# Minibinder variants against HycI

The target is the hydrogenase maturation peptidase HycI from Candidatus Thermoplasmatota.

Target sequence: METLILCIGNREGDDGIGPYIAERFKNEPVQIPVIDCGTTPENYTGVIKRQRPKKLILIDAAEMNLSAGEIRIIPKEKIGTMHLSTHGIPLSVFIQYMEKEIPTIILIGIQPETMQGELSDAVKKSGEELIRLLQKKKIKQIPVF

Starting binder: GNKDKREFILDLIRKGLIKKEDKPLYIEEIRENLKKGTKEERKEYLDEMEKAVEDDEPFRELVKELKRKL

Backbone model:
Amino acid sequence: METLILCIGNREGDDGIGPYIAERFKNEPVQIPVIDCGTTPENYTGVIKRQRPKKLILIDAAEMNLSAGEIRIIPKEKIGTMHLSTHGIPLSVFIQYMEKEIPTIILIGIQPETMQGELSDAVKKSGEELIRLLQKKKIKQIPVF
Amino acid sequence: GNKDKREFILDLIRKGLIKKEDKPLYIEEIRENLKKGTKEERKEYLDEMEKAVEDDEPFRELVKELKRKL
């Protein structure tokens, strides 16, 4: 397996961008394996290890102090100080654990506009753009945070 | 699933990767996780955890409590 995508978040406001992207990938003609983790990616560590992806891509809403819908690759040294969508066990701990098994782990953050109500138009459109970039294998075009 | 989270937490304990301030969080995660599974599965997990937490007081006390409740 070349790439596995983990979508992270809760269906509340723009925290739902991860679940939205996971659902959209099911309907795309180019299939990239995707797991909708909700807020607990650690529930899927065994599934991930058995699939042995060369690249693990995590997608989450991330407070980065940017304009709504901005997309960034988040360096691992910044993850521990960030507000992310995981409940309970921090995403940084999950990534540190999985780095022992997976050669390449990439966290992609999308700047939320609102954490309440429905998914905002700005963030939804950014999710659509990210899906396009993933399918075309152009994630290197995403700026680093 | 349930077994993946158990192995994840157990490995963190074995490697001493849980910060003191985070231990209450993991105690709650263990309690919630052990509401699931058969009695034999829960006992097996607790036996493995008991070996891993030998010198870690908060987790050692948790394991004693949970084994009494099996």
């Amino acid at each position: 397996m070349e790439t596995l995508i983990l979508c992270i978040g809760n269906r509340e406001g723009d925290d739902g961008i991860g679940p939205y992207i996971a659902e959209r990938f099911k309907n795309e003609p180019v299939q990239i394996p995707v797991i909708d983790c909700g807020t607990t990616p650690e529930n899927y560590t065994g599934v991930i290890k058995r699939q042995r992806p060369k690249k693990l891509i995590l997608i989450d809403a991330a407070e980065m102090n940017l304009s709504a819908g901005e997309i960034r690759i988040i360096p691992k040294e910044k993850i521990g100080t960030m507000h992310l969508s995981t409940h309970g066990i921090p995403l940084s701990v999950f990534i540190q654990y999985m780095e022992k098994e997976i050669p390449t782990i990439i966290l992609i953050g999308i700047q939320p506009e609102t954490m309440q109500g429905e998914l905002s138009d700005a963030v939804k459109k950014s999710g659509e753009e990210l899906i396009r970039l993933l399918q075309k294998k152009k994630i290197k075009q995403i700026p680093v945070f | 699933g349930n077994k993946d989270k158990r192995e994840f937490i157990l490995d963190l304990i074995r490697k001493g990767l849980i910060k003191k301030e985070d231990k209450p969080l993991y105690i709650e995660e263990i309690r919630e996780n052990l509401k699931k599974g058969t009695k034999e599965e829960r006992k097996e997990y607790l036996d493995e955890m008991e070996k891993a937490v030998e010198d870690d007081e908060p987790f050692r006390e948790l394991v004693k409590e949970l084994k009494r409740k099996l």

All structures and binding changes here are computed predictions, not laboratory measurements.

## 1. p.Tyr26Ser/p.Glu29Asp

This variant underperforms the starting design in silico. In the binder's second helix, Tyr26 originally rests against target Ile89, while Glu29 grazes target Gly88 and Ile89. Both replacements are shorter and may leave that nonpolar spot uncovered, though no reliable pose emerges to confirm it. The starting design remains the incumbent.

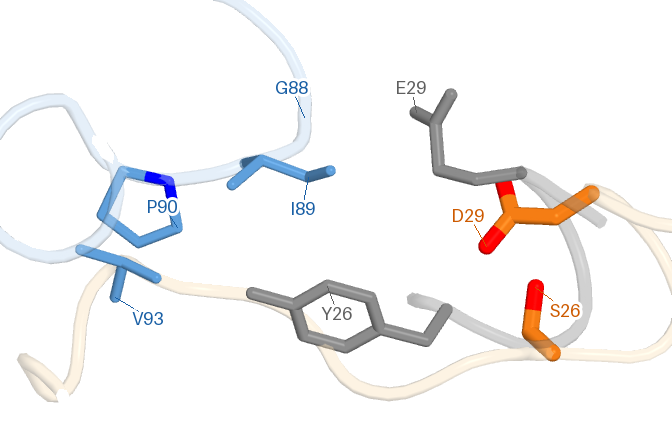
p.Tyr26Ser/p.Glu29Asp overlaid on the earlier pose near target Gly88 and Ile89, with old side chains gray, new ones orange and target residues blue. Only one of the repeated predictions is pictured each time, with dashes for its possible hydrogen bonds; the text counts only contacts that most of the models share.

## 2. p.Phe8Asn/p.Tyr26Lys

Predicted binding is reduced, and the pair is dropped. Phe8, in the binder's first helix, sits among target Glu42, Ile89, Phe94 and Tyr97. A small amide probably suits this largely hydrophobic pocket poorly. However, the variant cannot be placed with confidence, and exchanging binder Tyr26 for a charged residue may also contribute.

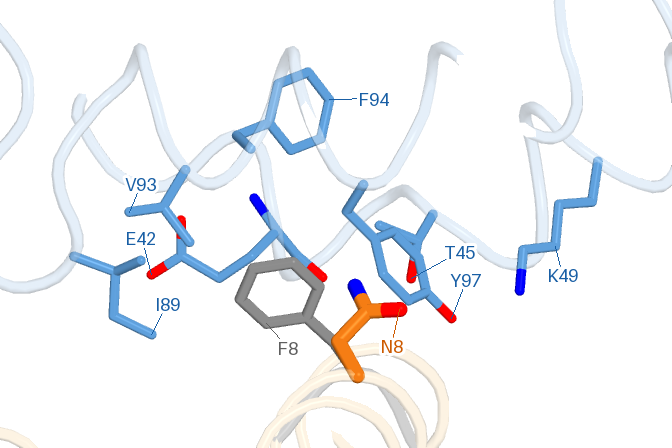
p.Phe8Asn overlaid on the earlier pose, among target Glu42, Ile89, Phe94 and Tyr97.

## 3. p.Arg6Phe/p.Leu17Met

The modelled interface improves greatly, making this variant the incumbent. In the binder's loop, Leu17 only brushes target Lys100, whereas the longer, flexible Met17 lies against Gln96, Tyr97 and Lys100. Binder position 6 makes no lasting contact with either side chain.

Elsewhere, binder Phe8 reaches target Thr45, binder Leu12 reaches target Tyr97, and binder Asp11 forms a salt bridge with target Lys49. A close approach of like charges between binder Lys15 and target Lys100 disappears. The new packing plausibly helps, but neither substitution is tested alone.

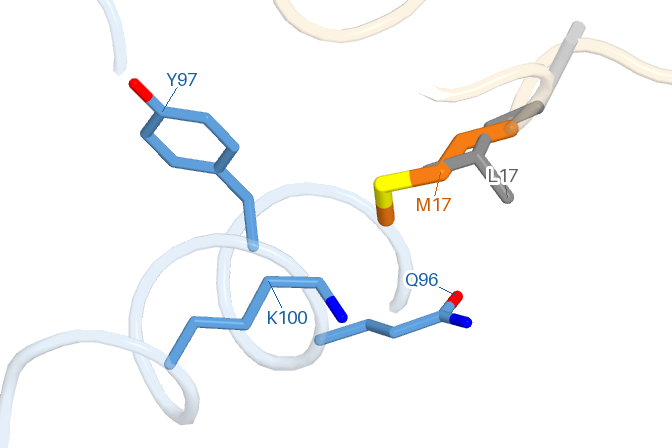
p.Leu17Met beside target Gln96, Tyr97 and Lys100.

## 4. p.Lys15Tyr

This substitution is predicted to boost binding and is carried forward. Binder Lys15, in the first helix, leans on target Lys100. Tyrosine keeps that contact and adds target Tyr97. The likely advantage is a neutral ring that can meet both an aromatic neighbour and a lysine's carbon chain without bringing positive charges together.

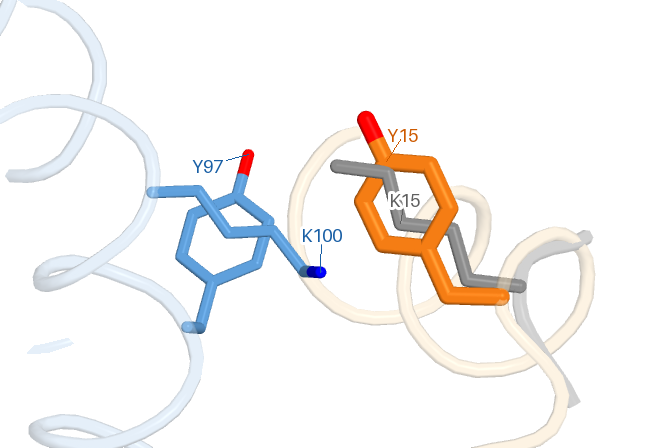
p.Lys15Tyr with target Tyr97 and Lys100.

## 5. p.Tyr15Phe/p.Tyr26Ala

The pair is predicted to be strongly deleterious, so the incumbent stands. Binder Phe15 retains target Lys100 but loses Tyr97. Binder Ala26 no longer reaches target Ile89, and binder Ile9 loses its contact there too. Packing thins in separate parts of the interface, and either change could account for the decline.

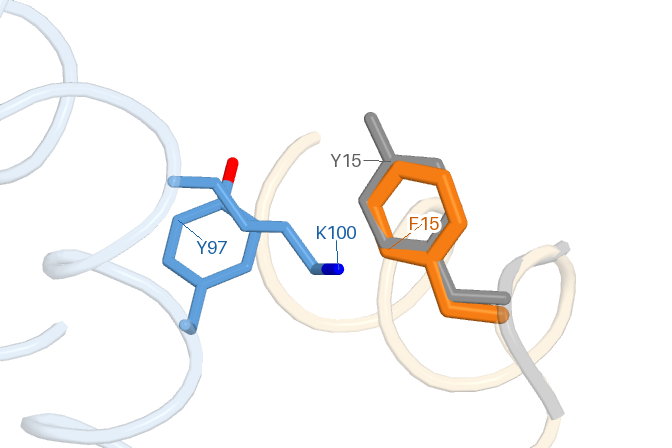
p.Tyr15Phe next to target Tyr97 and Lys100.

## 6. p.Lys5Arg/p.Phe8Val

The modelled interface deteriorates sharply. Binder Arg5 preserves the salt bridge to target Glu42 but not the contact with Asn43, while binder Val8 keeps target Thr45, Ile89 and Tyr97 and loses Glu42 and Phe94. Binder Asp4, Asp11 and Tyr26 also lose interactions with target Thr45, Lys49 and Ile89, respectively. Valine may underfill the pocket and unsettle its surroundings, although arginine's share is unresolved.

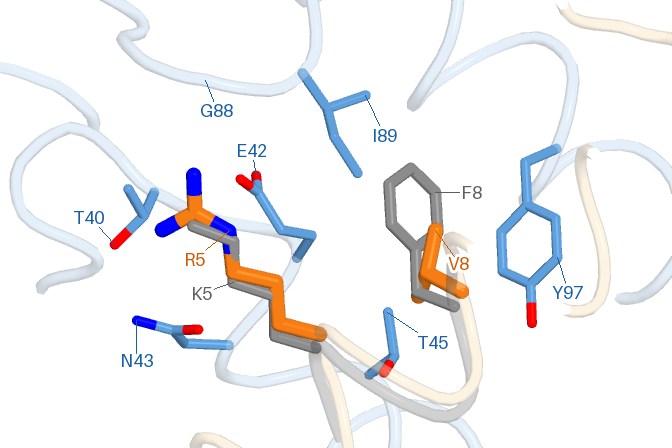
p.Lys5Arg/p.Phe8Val with target Glu42, Asn43, Thr45, Ile89 and Tyr97.

## 7. p.Phe8Gln/p.Tyr26Gln

This variant underperforms the incumbent by a wide margin in silico and has no dependable pose. Both binder rings normally touch target Ile89. As with variant 2, polar replacements probably make poor partners for that hydrophobic surface, since burying an amide is costly unless it finds hydrogen bonds.

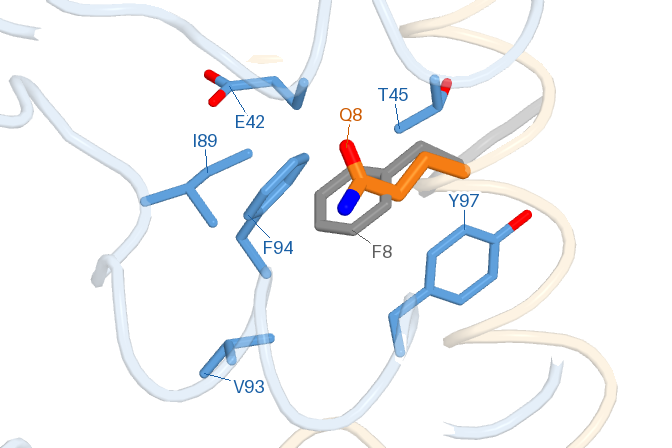
p.Phe8Gln superimposed on the earlier pose, near target Ile89, Phe94 and Tyr97.

## 8. p.Phe8Arg

This single substitution is predicted to diminish binding severely. The binder's placement becomes uncertain, so the arginine's contacts cannot be read. Changing binder Phe8 alone is thus enough to disrupt the model, presumably because a charged group is hard to accommodate among target Ile89, Phe94 and Tyr97, even with Glu42 nearby.

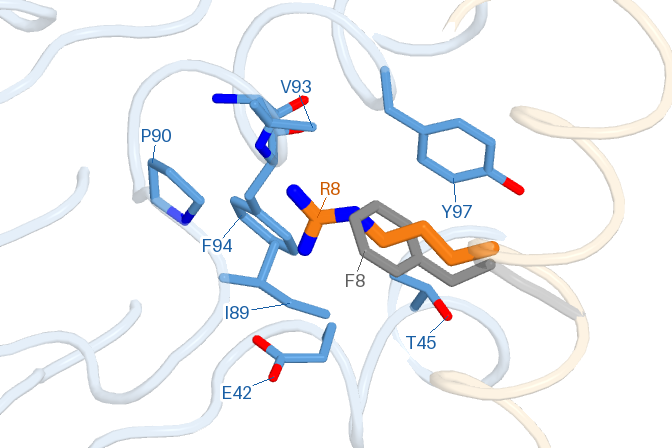
p.Phe8Arg overlaid on the earlier pose, with target Glu42, Ile89, Phe94 and Tyr97.

## 9. p.Phe8Val/p.Tyr15His

Predicted binding is much reduced. Binder Val8 holds only target Ile89 and Tyr97, and binder His15 gives up Tyr97 while scarcely reaching target Lys100. Binder Asp11 switches its salt bridge from target Lys49 to Lys100 and loses its hydrogen bond to Tyr97. Binder Asp4 loses its bond to target Thr45. A new contact between binder Glu29 and target Gly88 apparently cannot offset these losses.

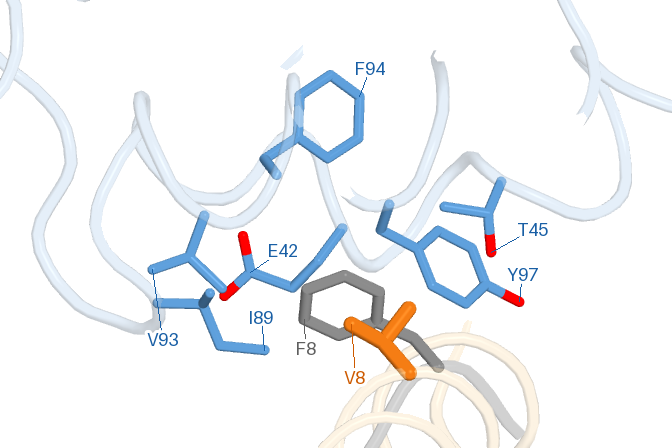
p.Phe8Val among target Thr45, Ile89, Phe94 and Tyr97.

## 10. p.Phe8Ala/p.Leu12Phe

In silico, this combination underperforms heavily. Binder Ala8 touches only target Tyr97. One helical turn along, binder Phe12 adds target Ile89 to the Val93 and Tyr97 contacts that leucine makes, but does not reach Phe94. A ring at position 12 therefore seems unable to stand in for the one at position 8.

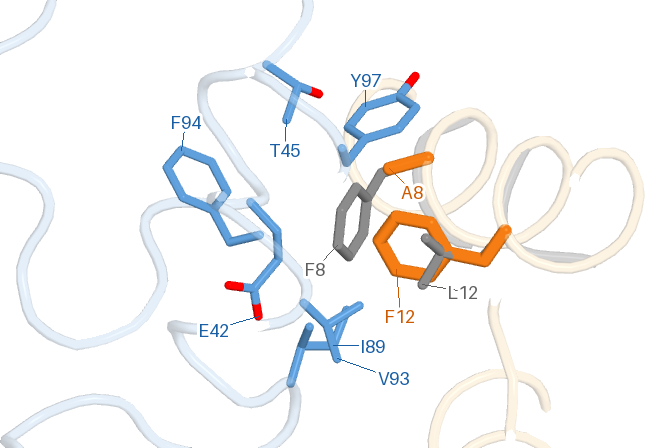
p.Phe8Ala/p.Leu12Phe with target Ile89, Val93, Phe94 and Tyr97.

## 11. p.Phe8Ala/p.Leu25Asn

These substitutions are predicted to be highly deleterious, and no trustworthy pose results. Binder Leu25, in the second helix, only skims target Gly88 and Pro90 in the incumbent, whereas binder Phe8 is extensively engaged. An emptied pocket would fit the previous result, though a cost from asparagine cannot be excluded.

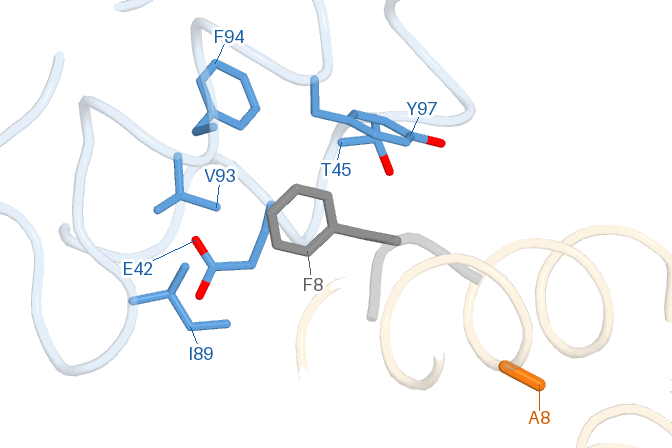
p.Phe8Ala superimposed on the earlier pose, beside target Ile89, Phe94 and Tyr97.

## 12. p.Asp4Gln

Predicted binding is reduced, and aspartate stays. Early in the first helix, binder Asp4 touches target Asn43 and makes backbone-mediated hydrogen bonds with Thr45 and Gly46. Glutamine bonds to the backbone of target Asn43, Thr45, Gly46 and Val47 and packs more widely. The richer contacts do not explain the outcome. Possibly a compact, negatively charged group suits this backbone better.

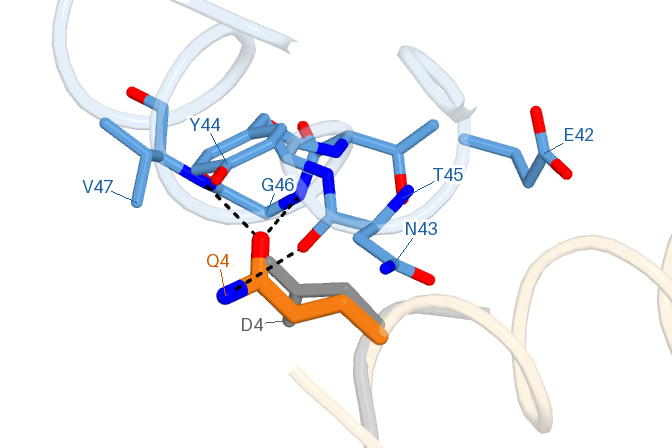
p.Asp4Gln alongside target Asn43, Tyr44, Thr45, Gly46 and Val47.

## 13. p.Asp11Phe/p.Met17Phe

The modelled interface deteriorates markedly, leaving no credible bound arrangement. In the incumbent, binder Asp11 pairs with target Lys49 and hydrogen-bonds to Tyr97, and phenylalanine can do neither. A rigid ring may also fit less readily than binder Met17 against target Gln96, Tyr97 and Lys100. The two effects cannot be separated.

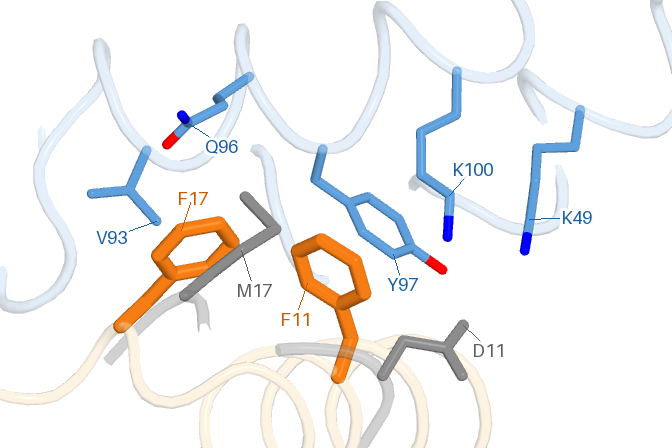
p.Asp11Phe/p.Met17Phe with target Lys49, Gln96, Tyr97 and Lys100.

## 14. p.Gly1Met/p.Asp11Glu

The variant is predicted to diminish binding substantially. Binder Met1 loses glycine's backbone hydrogen bond to target Asn43, though binder Asn2 now bonds there. Binder Glu11 still touches target Tyr97 but lacks the hydrogen bond to it and the salt bridge to Lys49. Binder Tyr15 also parts from Tyr97. With charge conserved, glutamate's extra length may be at fault, but it is not tested alone.

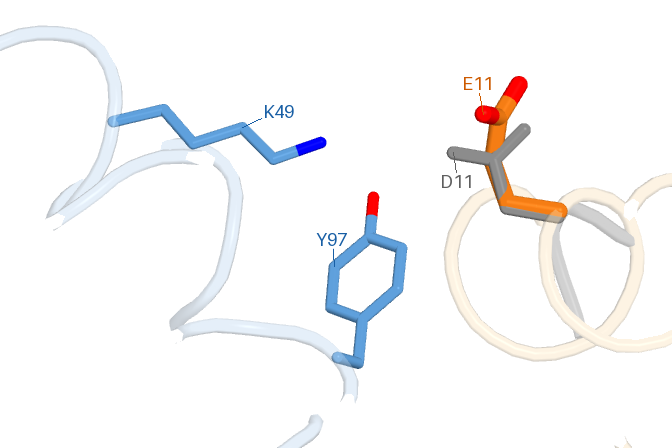
p.Asp11Glu near target Lys49 and Tyr97.

## 15. p.Gly1Leu/p.Glu7Gln

This variant outperforms the incumbent in silico and replaces it. Binder Leu1 has no persistent target contact, and binder Asn2 again takes over at target Asn43. Binder Gln7 lightly touches target Tyr97, where glutamate has no stable contact, and binder Asp4 gains target Tyr44. Neither substitution can be credited alone. Because the Asn2 contacts also appear in variant 14, they are evidently no guarantee of improvement.

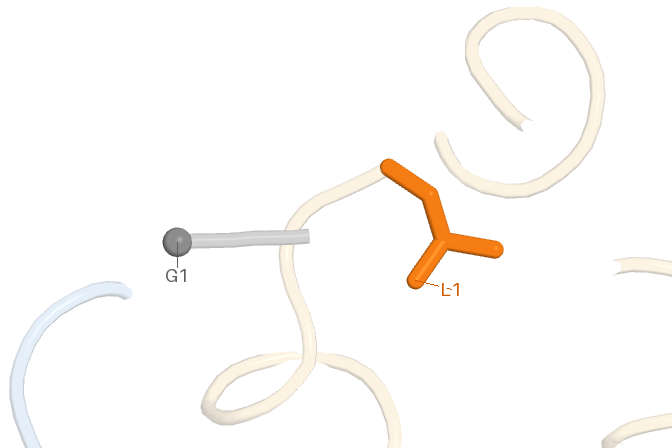
p.Gly1Leu with the old binder overlaid on the new pose and no target residue close enough to draw.

## 16. p.Asp4Ala/p.Phe8Trp

Against the new incumbent, predicted binding is greatly reduced, and the pose is unresolved. Alanine lacks the carboxylate that binder Asp4 can offer the backbone of target Gly46 and Val47. Tryptophan keeps binder position 8 aromatic but may be too bulky for the pocket. Either could be responsible.

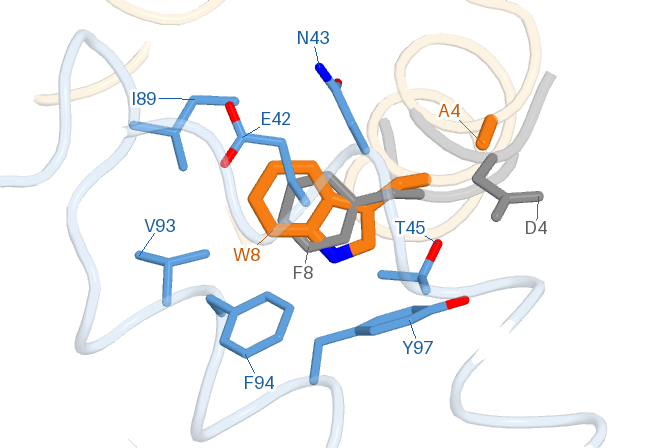
p.Asp4Ala/p.Phe8Trp with target Asn43, Thr45, Ile89, Phe94 and Tyr97.

## 17. p.Phe8Tyr

Adding this hydroxyl is predicted to be strongly deleterious. Binder Tyr8 keeps all of phenylalanine's partners and adds a hydrogen bond to the backbone of target Phe94, so the contacts alone offer no explanation. One possibility is that the bond fails to repay the cost of stripping water from the hydroxyl and fitting it into the pocket.

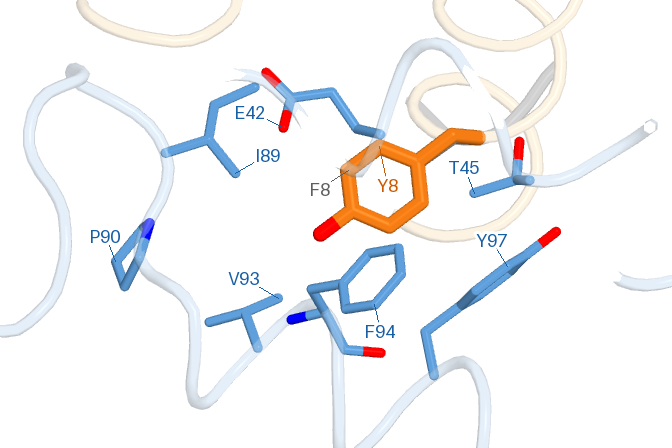
p.Phe8Tyr among target Glu42, Thr45, Ile89, Phe94 and Tyr97.

## 18. p.Leu25Tyr/p.Tyr26Met

The modelled interface deteriorates considerably, and the incumbent is kept. Binder Tyr25 still meets target Gly88 and binder Met26 still meets target Ile89, but binder Glu29 loses its contact with Ile89. That small change hardly explains so large a decline, although the new shapes may seat the second helix less well.

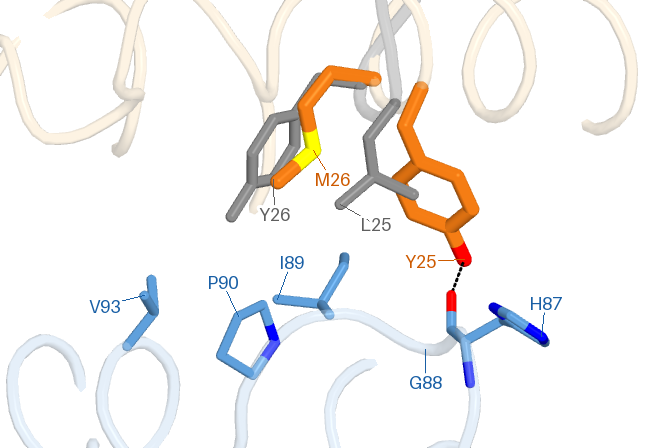
p.Leu25Tyr/p.Tyr26Met beside target Gly88, Ile89 and Pro90.

## What the predictions favor

The best design is variant 15, which carries p.Gly1Leu/p.Arg6Phe/p.Glu7Gln/p.Lys15Tyr/p.Leu17Met. It far outperforms the start in silico, and its interface is modelled with confidence.

Final binder: LNKDKFQFILDLIRYGMIKKEDKPLYIEEIRENLKKGTKEERKEYLDEMEKAVEDDEPFRELVKELKRKL

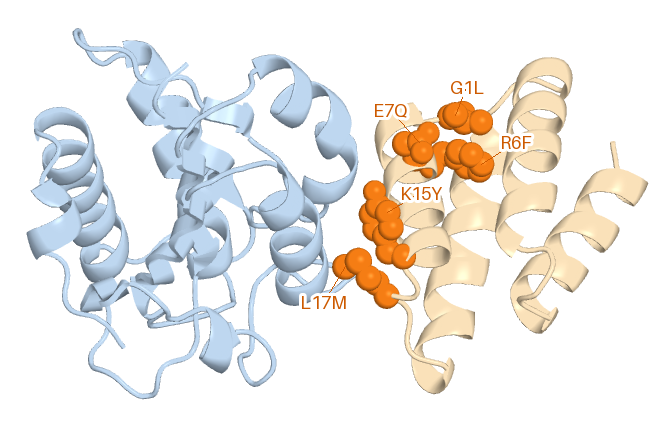
The final complex, with the target pale blue, the binder pale orange and side chains that differ from the start as orange spheres.

Above all, the predictions favor phenylalanine at binder position 8, in the pocket formed by target Glu42, Thr45, Ile89, Phe94 and Tyr97. Tyrosine and arginine each sharply reduce predicted binding on their own, and every paired variant with a smaller, more polar or larger residue there also underperforms.

Around target Tyr97, the models favor neutral side chains with enough reach: tyrosine at binder position 15, the only gain traced to a single substitution, alongside Leu12 and Met17. Met17 arrives together with binder Phe6, and Leu1 with Gln7, so their individual worth remains open.

Short acidic residues appear to suit the polar sites, with binder Asp4 against the target backbone from Thr45 to Val47 and binder Asp11 hydrogen-bonded to target Tyr97. The salt bridge to target Lys49 is absent from the final model and may be dispensable. Binder Asn2 and Lys5 meet target Asn43 and Glu42, respectively.

On the binder's second helix, the favored arrangement keeps Leu25 against target Gly88, with binder Tyr26 and Glu29 against target Ile89. Every variant replacing Tyr26 underperforms in silico, though always with another substitution present.

The predictions argue against disturbing binder Phe8, lengthening those aspartates or thinning the packing over target Ile89. Extra hydrogen bonds alone are no reason to accept a substitution, since binder Gln4 and Tyr8 both add them while lowering predicted binding.